# Fitting a nanobody to a plasmid stabilization protein

The site posed a mixed chemical problem: two helices and a strand presented aliphatic side chains alongside histidines, amides and aspartates. A binder had to cover the greasy patches without stranding the polar groups beside them. The target was a plasmid stabilization system protein from Hyphomicrobiales, and the binder was a nanobody (VHH). Nothing here was measured; every structure and effect is a prediction.

Target sequence: MKLLVAEAAQADLQRLHTFLSDVNLESAHRAVAAITNAIDSLDLFPDRGRPSPIPFIRELIVPFGSSNYVVRYTHNAERDELIVLRIWHGRESRE

Starting nanobody: QVQLQESGGGLVQAGGSLRLSCAASGRTSGIKIMGWFRQAPGKEREFVAAVELRVGLTYYADSVKGRFTISRDNAKNTVFLQMNSLKPEDTAVYYCAGSDRSDIETFRARPDYWGKGTQVTVSS

Modelled complex:
Amino acid sequence: MKLLVAEAAQADLQRLHTFLSDVNLESAHRAVAAITNAIDSLDLFPDRGRPSPIPFIRELIVPFGSSNYVVRYTHNAERDELIVLRIWHGRESRE
Amino acid sequence: QVQLQESGGGLVQAGGSLRLSCAASGRTSGIKIMGWFRQAPGKEREFVAAVELRVGLTYYADSVKGRFTISRDNAKNTVFLQMNSLKPEDTAVYYCAGSDRSDIETFRARPDYWGKGTQVTVSS
Repeated sequence: MKLLVAEAAQADLQRLHTFLSDVNLESAHRAVAAITNAIDSLDLFPDRGRPSPIPFIRELIVPFGSSNYVVRYTHNAERDELIVLRIWHGRESRE
Repeated sequence: QVQLQESGGGLVQAGGSLRLSCAASGRTSGIKIMGWFRQAPGKEREFVAAVELRVGLTYYADSVKGRFTISRDNAKNTVFLQMNSLKPEDTAVYYCAGSDRSDIETFRARPDYWGKGTQVTVSS
């Protein structure tokens, strides 16, 4: 399966890492690792994210501490392709 | 097995630039972080820069921030280190390194794979 991370999602993760690093560097590293490991799991389980209101778009919830991160992605089974579109913190409510 | 091959080292005057390349070959599908360390004569090997290959997040040692840029070419399993504004203190053997884990602290402490190194010499 071909798994791609869109530029917007890469920028999202850089922003999250920078924000968390200003608060606690160790937590920033653990959060990034948790998100990256969750994205890696989609190689084996591409449909584990929940369906979203937008057709063909799924959201993978990544628990972290008392909150979570959301990985929004699309999976095209015919092309065997998965594209990570956006990443955000559950309390940010950013679209 | 994984093999890492560096290139692009050489001699350059202070203030100059060099671009290092590291190509990964072999069973590369498990590599999650690639990056660079350096070792000056008589000193311990130190971390320089790394990039997480899936999501593209980059990390830099404080001594090189703003001067060095790490990047990757996913299609070629290759990472690059663009070194600008070089100083004599940057003189070292530069080693490519890789890790099967996505945790940067583990990469900084104990990468899984090492290249043979390439000499960078910055003259004043």

Numbering runs sequentially along each chain rather than following an antibody scheme. All mutations were in the binder, each made on the running best.

At the start, binder K32 in CDR1 formed a salt bridge with target D40. In CDR2, R54, V55, L57 and Y59 stretched from the target's aspartates to its H17. In CDR3, S102 met target T36 and N37, while I104 and E105 met target H29.

## 1. R54->Y

Think of R54->Y as a downgrade to predicted binding. The CDR2 arginine had packed against target L3 and V5 and formed salt bridges with D40 and D43. Tyrosine touched L3 and D40 but could not form those ion pairs, and binder Y59 left target H17. New contacts from binder V55 to target T36 and binder R72 to target Q10 apparently did not compensate.

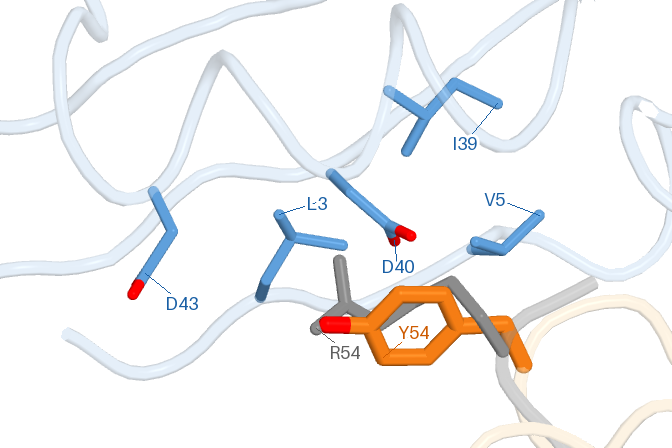
R54->Y near target L3, V5, D40 and D43, with the old side chain gray, the new one orange and target residues blue. Each close-up shows one of several predicted models, with close polar atoms joined by dashes; a bond that most other predictions lack is treated as absent in the text.

## 2. D100->R

Predicted binding after D100->R: essentially unchanged. Neither side chain at this CDR3 position held a steady contact with the target, which probably explains why a charge reversal mattered so little. Binder R54 lost its packing on target V5, and the running best kept its aspartate.

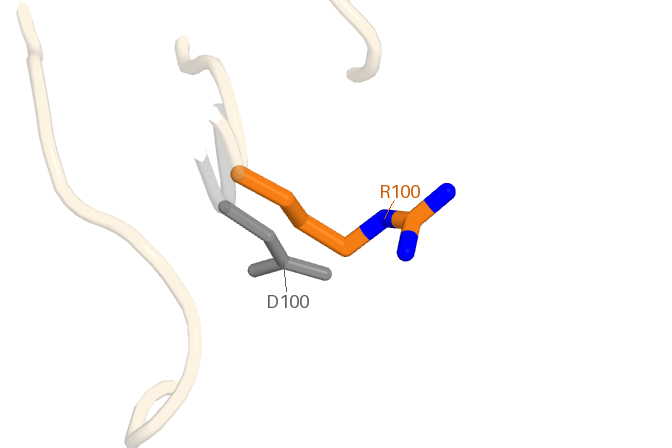
D100->R, with no target residue close enough to be drawn.

## 3. R54->W

The predicted interface with R54->W was far worse than that of the running best. The complex had no reliable pose, so new contacts could not be read. A rigid, neutral indole was presumably a poor substitute for a flexible cation between target D40 and D43.

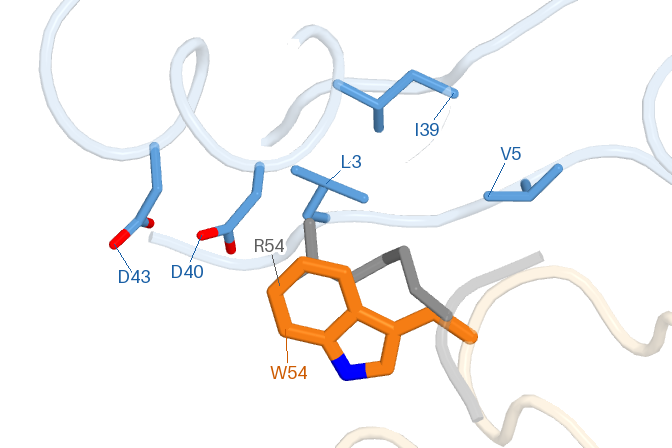
R54->W beside target L3, V5, I39, D40 and D43.

## 4. V55->E

Judged against the running best, V55->E greatly diminished predicted binding. The CDR2 valine had rested against target L13, whereas the mutant could not be docked with confidence. Placing a carboxylate in these nonpolar surroundings would plausibly cost hydration with no charged partner in return.

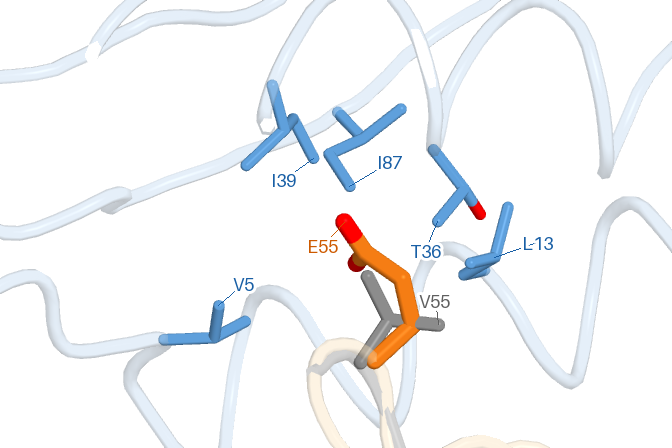
V55->E laid onto the earlier design's pose, among target V5, L13, T36, I39 and I87.

## 5. L57->Y

L57->Y was a downgrade in predicted binding. The CDR2 leucine had packed against target Q14, H17 and V32, bridging both helices. Tyrosine added L13 and a hydrogen bond to H17 but gave up V32. Binder Y59 also lost target H17, and R54 lost target V5, suggesting that the ring disturbed the surrounding fit.

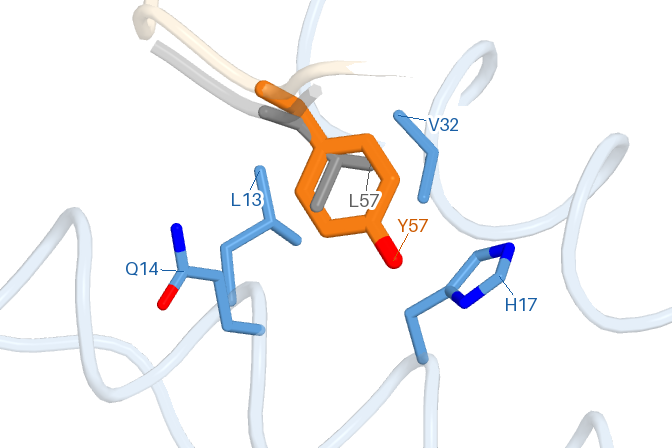
L57->Y among target L13, Q14, H17 and V32.

## 6. R54->K

Modelled binding after R54->K: sharply reduced. No dependable pose emerged, although lysine kept the positive charge. Arginine's longer reach and broad guanidinium group may have been needed to engage target D40 and D43 together. Since neutral tyrosine had fared less badly, charge alone could not explain this position.

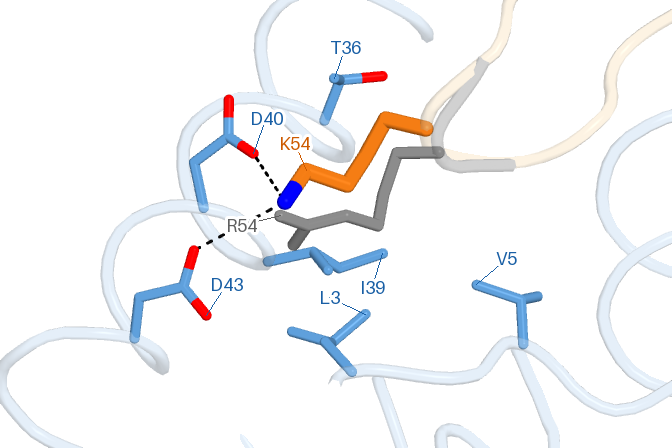
R54->K near target L3, V5, T36, D40 and D43.

## 7. V55->L

With V55->L, the computed interface was much poorer than that of the running best. Valine's contact with target L13 gave way to an uncertain pose. Leucine is also hydrophobic, so its greater length or different branching was the likelier problem.

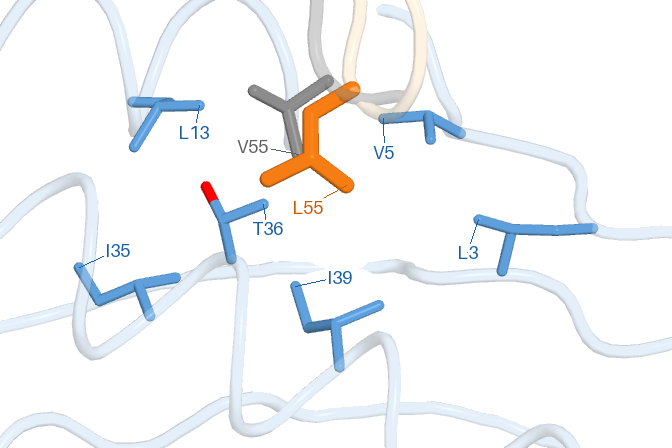
V55->L among target V5, L13, I35, T36 and I39.

## 8. I104->P

Relative to the running best, I104->P weakened predicted binding. Proline packed against target H29 as isoleucine had, but nearby binder S102 lost its hydrogen bond to target N37. Proline's constrained backbone may have shifted this stretch of CDR3.

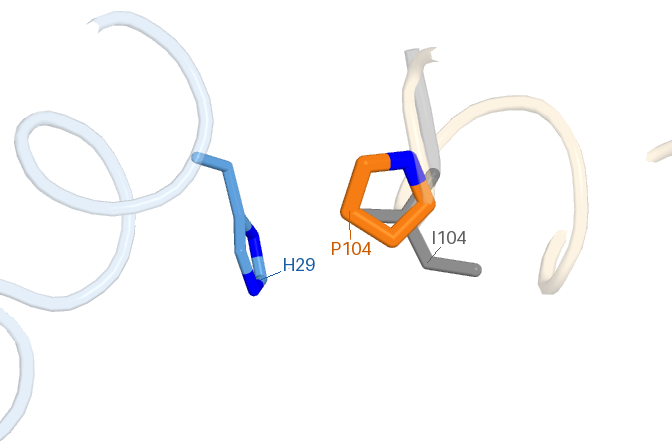
I104->P beside target H29.

## 9. Y59->Q

Think of Y59->Q as a step down in modelled binding. The CDR2 tyrosine had lain against target H17. Glutamine kept that contact and hydrogen-bonded to both H17 and H29, while binder L57 gained target L13 and R54 lost target V5. The extra hydrogen bonds were apparently worth less than an aromatic ring.

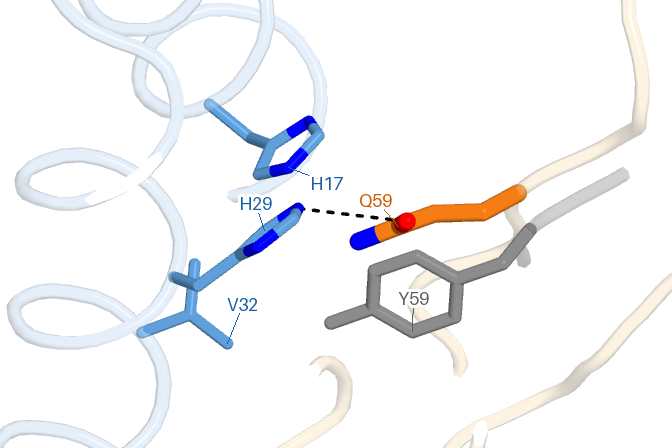
Y59->Q near target H17, H29 and V32.

## 10. E52->N

Predicted binding after E52->N: improved. Both side chains at this CDR2 position only grazed target T36. Binder V55 gained packing on T36 and R54 lost target V5, an exchange that did not clearly explain the result. Removing an unpaired negative charge facing a partly acidic site may have helped. This design became the running best.

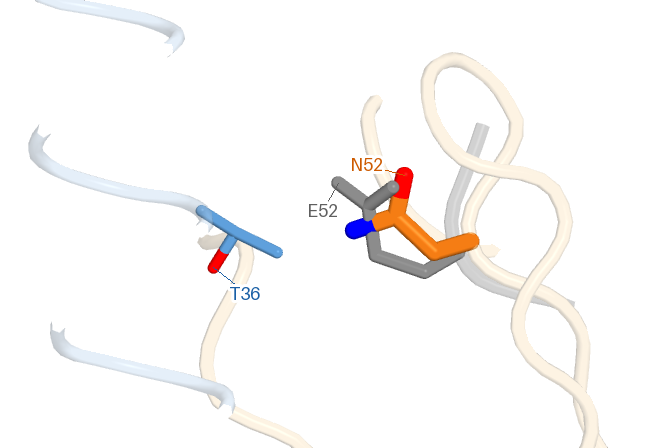
E52->N beside target T36.

## 11. Y59->R

The modelled interface with Y59->R was worse than that of the running best. Tyrosine had by now packed against both target H17 and H29, whereas arginine offered only a hydrogen bond to H29. Binder V55 also lost target T36, and I104 lost H29. As with glutamine, a polar contact seemed a poor trade for the ring.

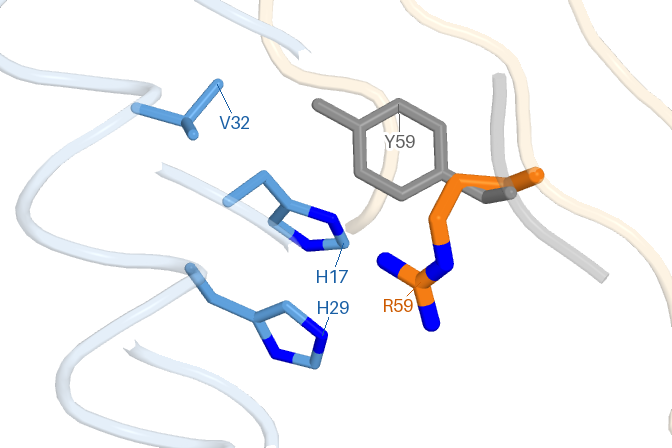
Y59->R near target H17, H29 and V32.

## 12. E105->D

Judged against the running best, E105->D conferred improved predicted binding. In this background the CDR3 glutamate had only hydrogen-bonded to target H29. The shorter aspartate kept that bond and packed against the histidine too, perhaps seating the loop more closely. Binder N52 gained a hydrogen bond to target T36, and R54 gained packing on V5 and T36, although V55 lost T36. The mutation was carried forward with E52->N.

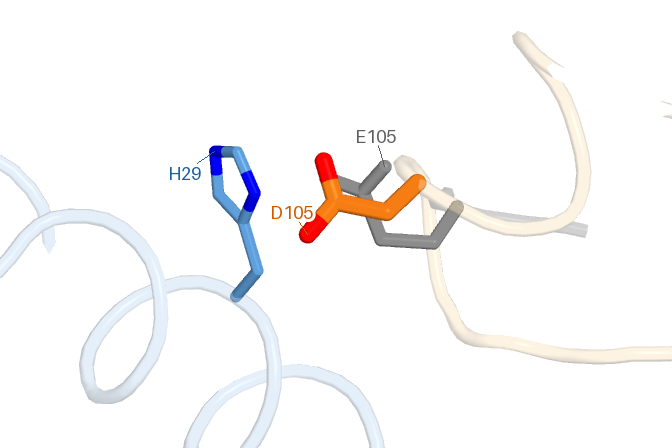
E105->D beside target H29.

## 13. L57->Y

Repeated on the updated running best, L57->Y was again a downgrade in predicted binding. Tyrosine once more traded target V32 for L13 and a hydrogen bond to H17. Binder R54 lost target V5, and binder R72 lost a hydrogen bond to target Q10. The repeat suggested a mismatch at position 57 itself.

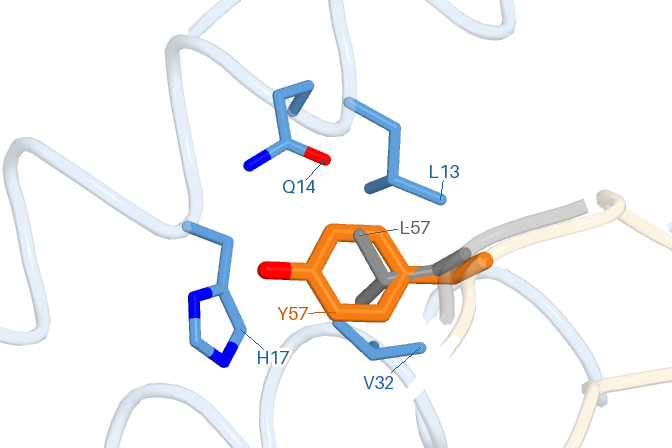
L57->Y in the updated design, among target L13, Q14, H17 and V32.

## 14. L57->N

Computed binding after L57->N: reduced. Leucine had packed against target Q14, H17 and V32, but asparagine merely brushed these residues and L13. The polar amide probably left this patch poorly covered.

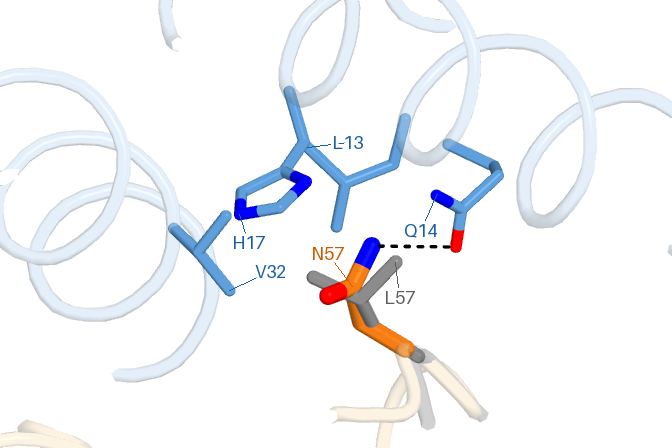
L57->N near target L13, Q14, H17 and V32.

## 15. L57->V

The predicted interface with L57->V was about equal to that of the running best. Valine retained target Q14, H17 and V32 and added L13, while binder T58 gained a backbone hydrogen bond to Q14. Both aliphatic residues reached V32 firmly, unlike tyrosine and asparagine, which may explain the pattern. Leucine stayed.

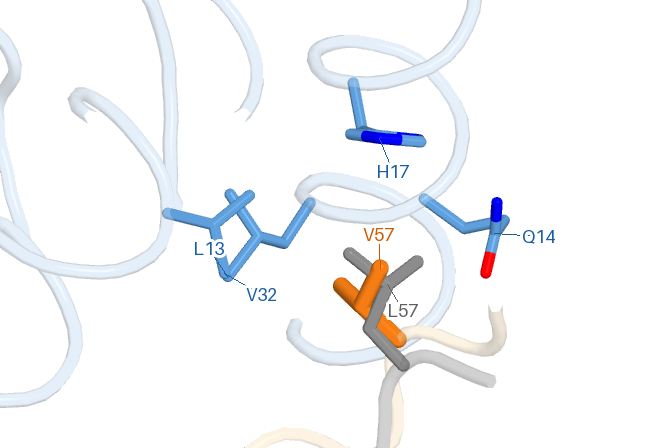
L57->V among target L13, Q14, H17 and V32.

## 16. V55->L

Against the updated running best, V55->L greatly diminished predicted binding. This time a pose was available, with leucine touching target T36 as well as valine's partner L13. However, binder R54 lost target V5 and I39, and L57 lost target Q14. The larger side chain seemed to push its neighbours off the surface.

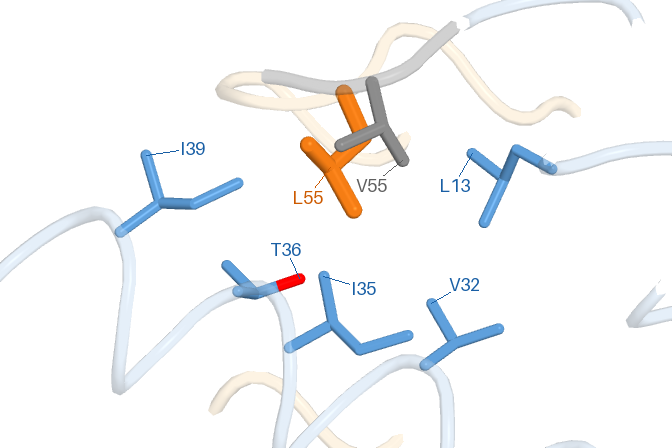
V55->L in the updated design, among target L13, V32, I35, T36 and I39.

## 17. S102->N

Think of S102->N as an upgrade to predicted binding. The CDR3 serine had packed against target A33 and T36 and hydrogen-bonded to N37. Asparagine gave up A33 but kept the others and added a hydrogen bond to D40, a plausible source of the gain. Binder V55 regained target T36, while N52 lost its bond to T36 and R54 lost V5 and T36. The mutation joined the running best.

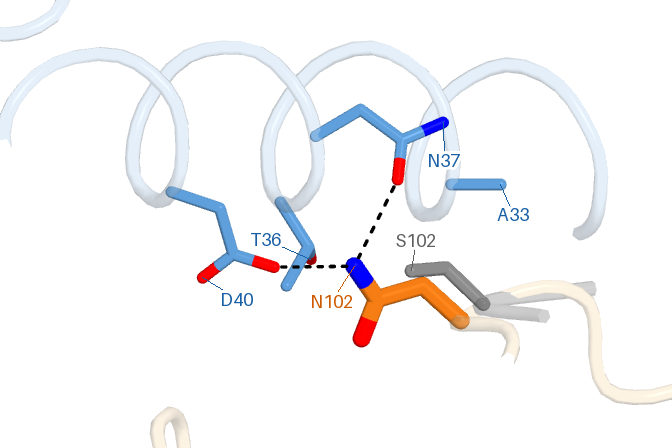
S102->N near target A33, T36, N37 and D40.

## 18. V55->N

Predicted binding after V55->N: reduced. Valine had packed against target L13 and T36. Asparagine kept L13 and hydrogen-bonded to T36, and binder R54 gained target V5, T36 and I39. The contacts alone did not explain the decline, though burying an amide beside L13 may have been costly.

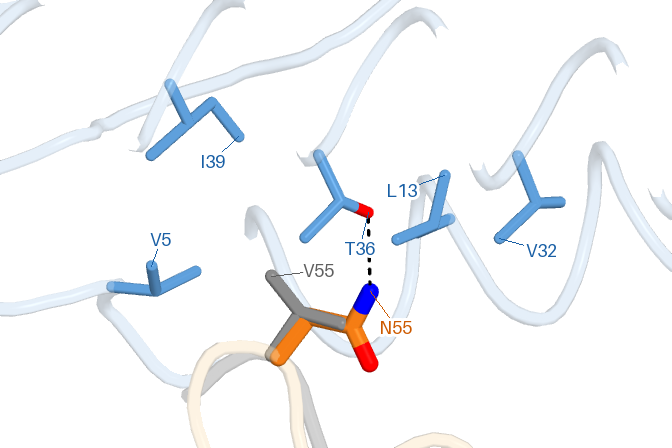
V55->N among target V5, L13, V32, T36 and I39.

## 19. N52->M

With N52->M, the modelled interface was roughly level with that of the running best. Asparagine had only skimmed target T36, whereas methionine packed against V32 and T36, and binder R54 gained target V5, T36 and I39. The added packing brought no clear benefit, consistent with loss of charge being what had mattered at position 52. Asparagine was retained.

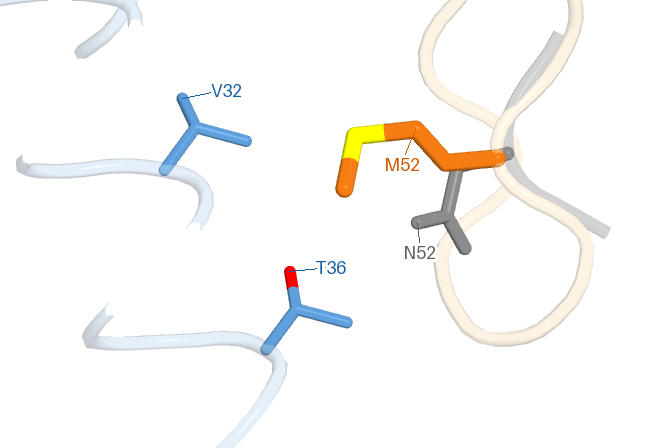
N52->M beside target V32 and T36.

## The final design

The best design overall carried E52->N + S102->N + E105->D. Its predicted binding was far better than that of the starting nanobody, and its interface was modelled with confidence.

Final sequence: QVQLQESGGGLVQAGGSLRLSCAASGRTSGIKIMGWFRQAPGKEREFVAAVNLRVGLTYYADSVKGRFTISRDNAKNTVFLQMNSLKPEDTAVYYCAGSDRNDIDTFRARPDYWGKGTQVTVSS

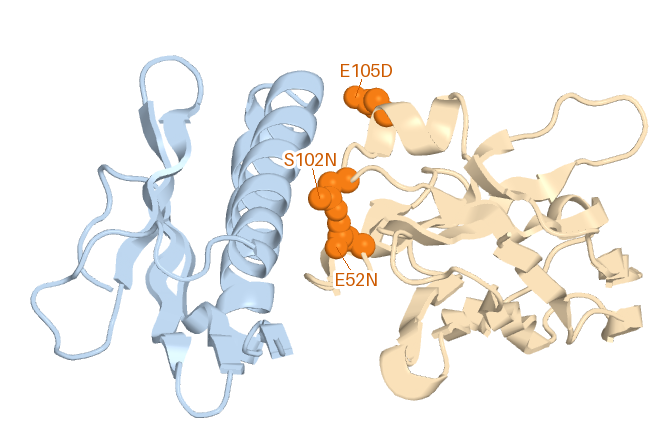
The whole final complex, with the target pale blue, the binder pale orange and side chains that differ from the start shown as orange spheres.

## What this target wants from a binder

At target D40 and D43, the predictions favored arginine at binder position 54, with K32 (never varied) and N102 also engaging D40 and N102 bonding to N37. Against target L13 and T36, they favored a small, nonpolar valine at 55. Position 57 suited leucine or valine, spanning target Q14, H17 and V32. The target's histidines were best met by tyrosine at 59 on H17, and by isoleucine at 104 and a short aspartate at 105 on H29. Position 52 did better with a neutral side chain, while charge reversal at 100 made little difference.

The predictions disfavored lysine or aromatics at 54, extra bulk or polarity at 55, tyrosine or asparagine at 57, glutamine or arginine at 59, and proline at 104. An added hydrogen bond did not rescue any design that traded away a well-fitted nonpolar or aromatic side chain to make it.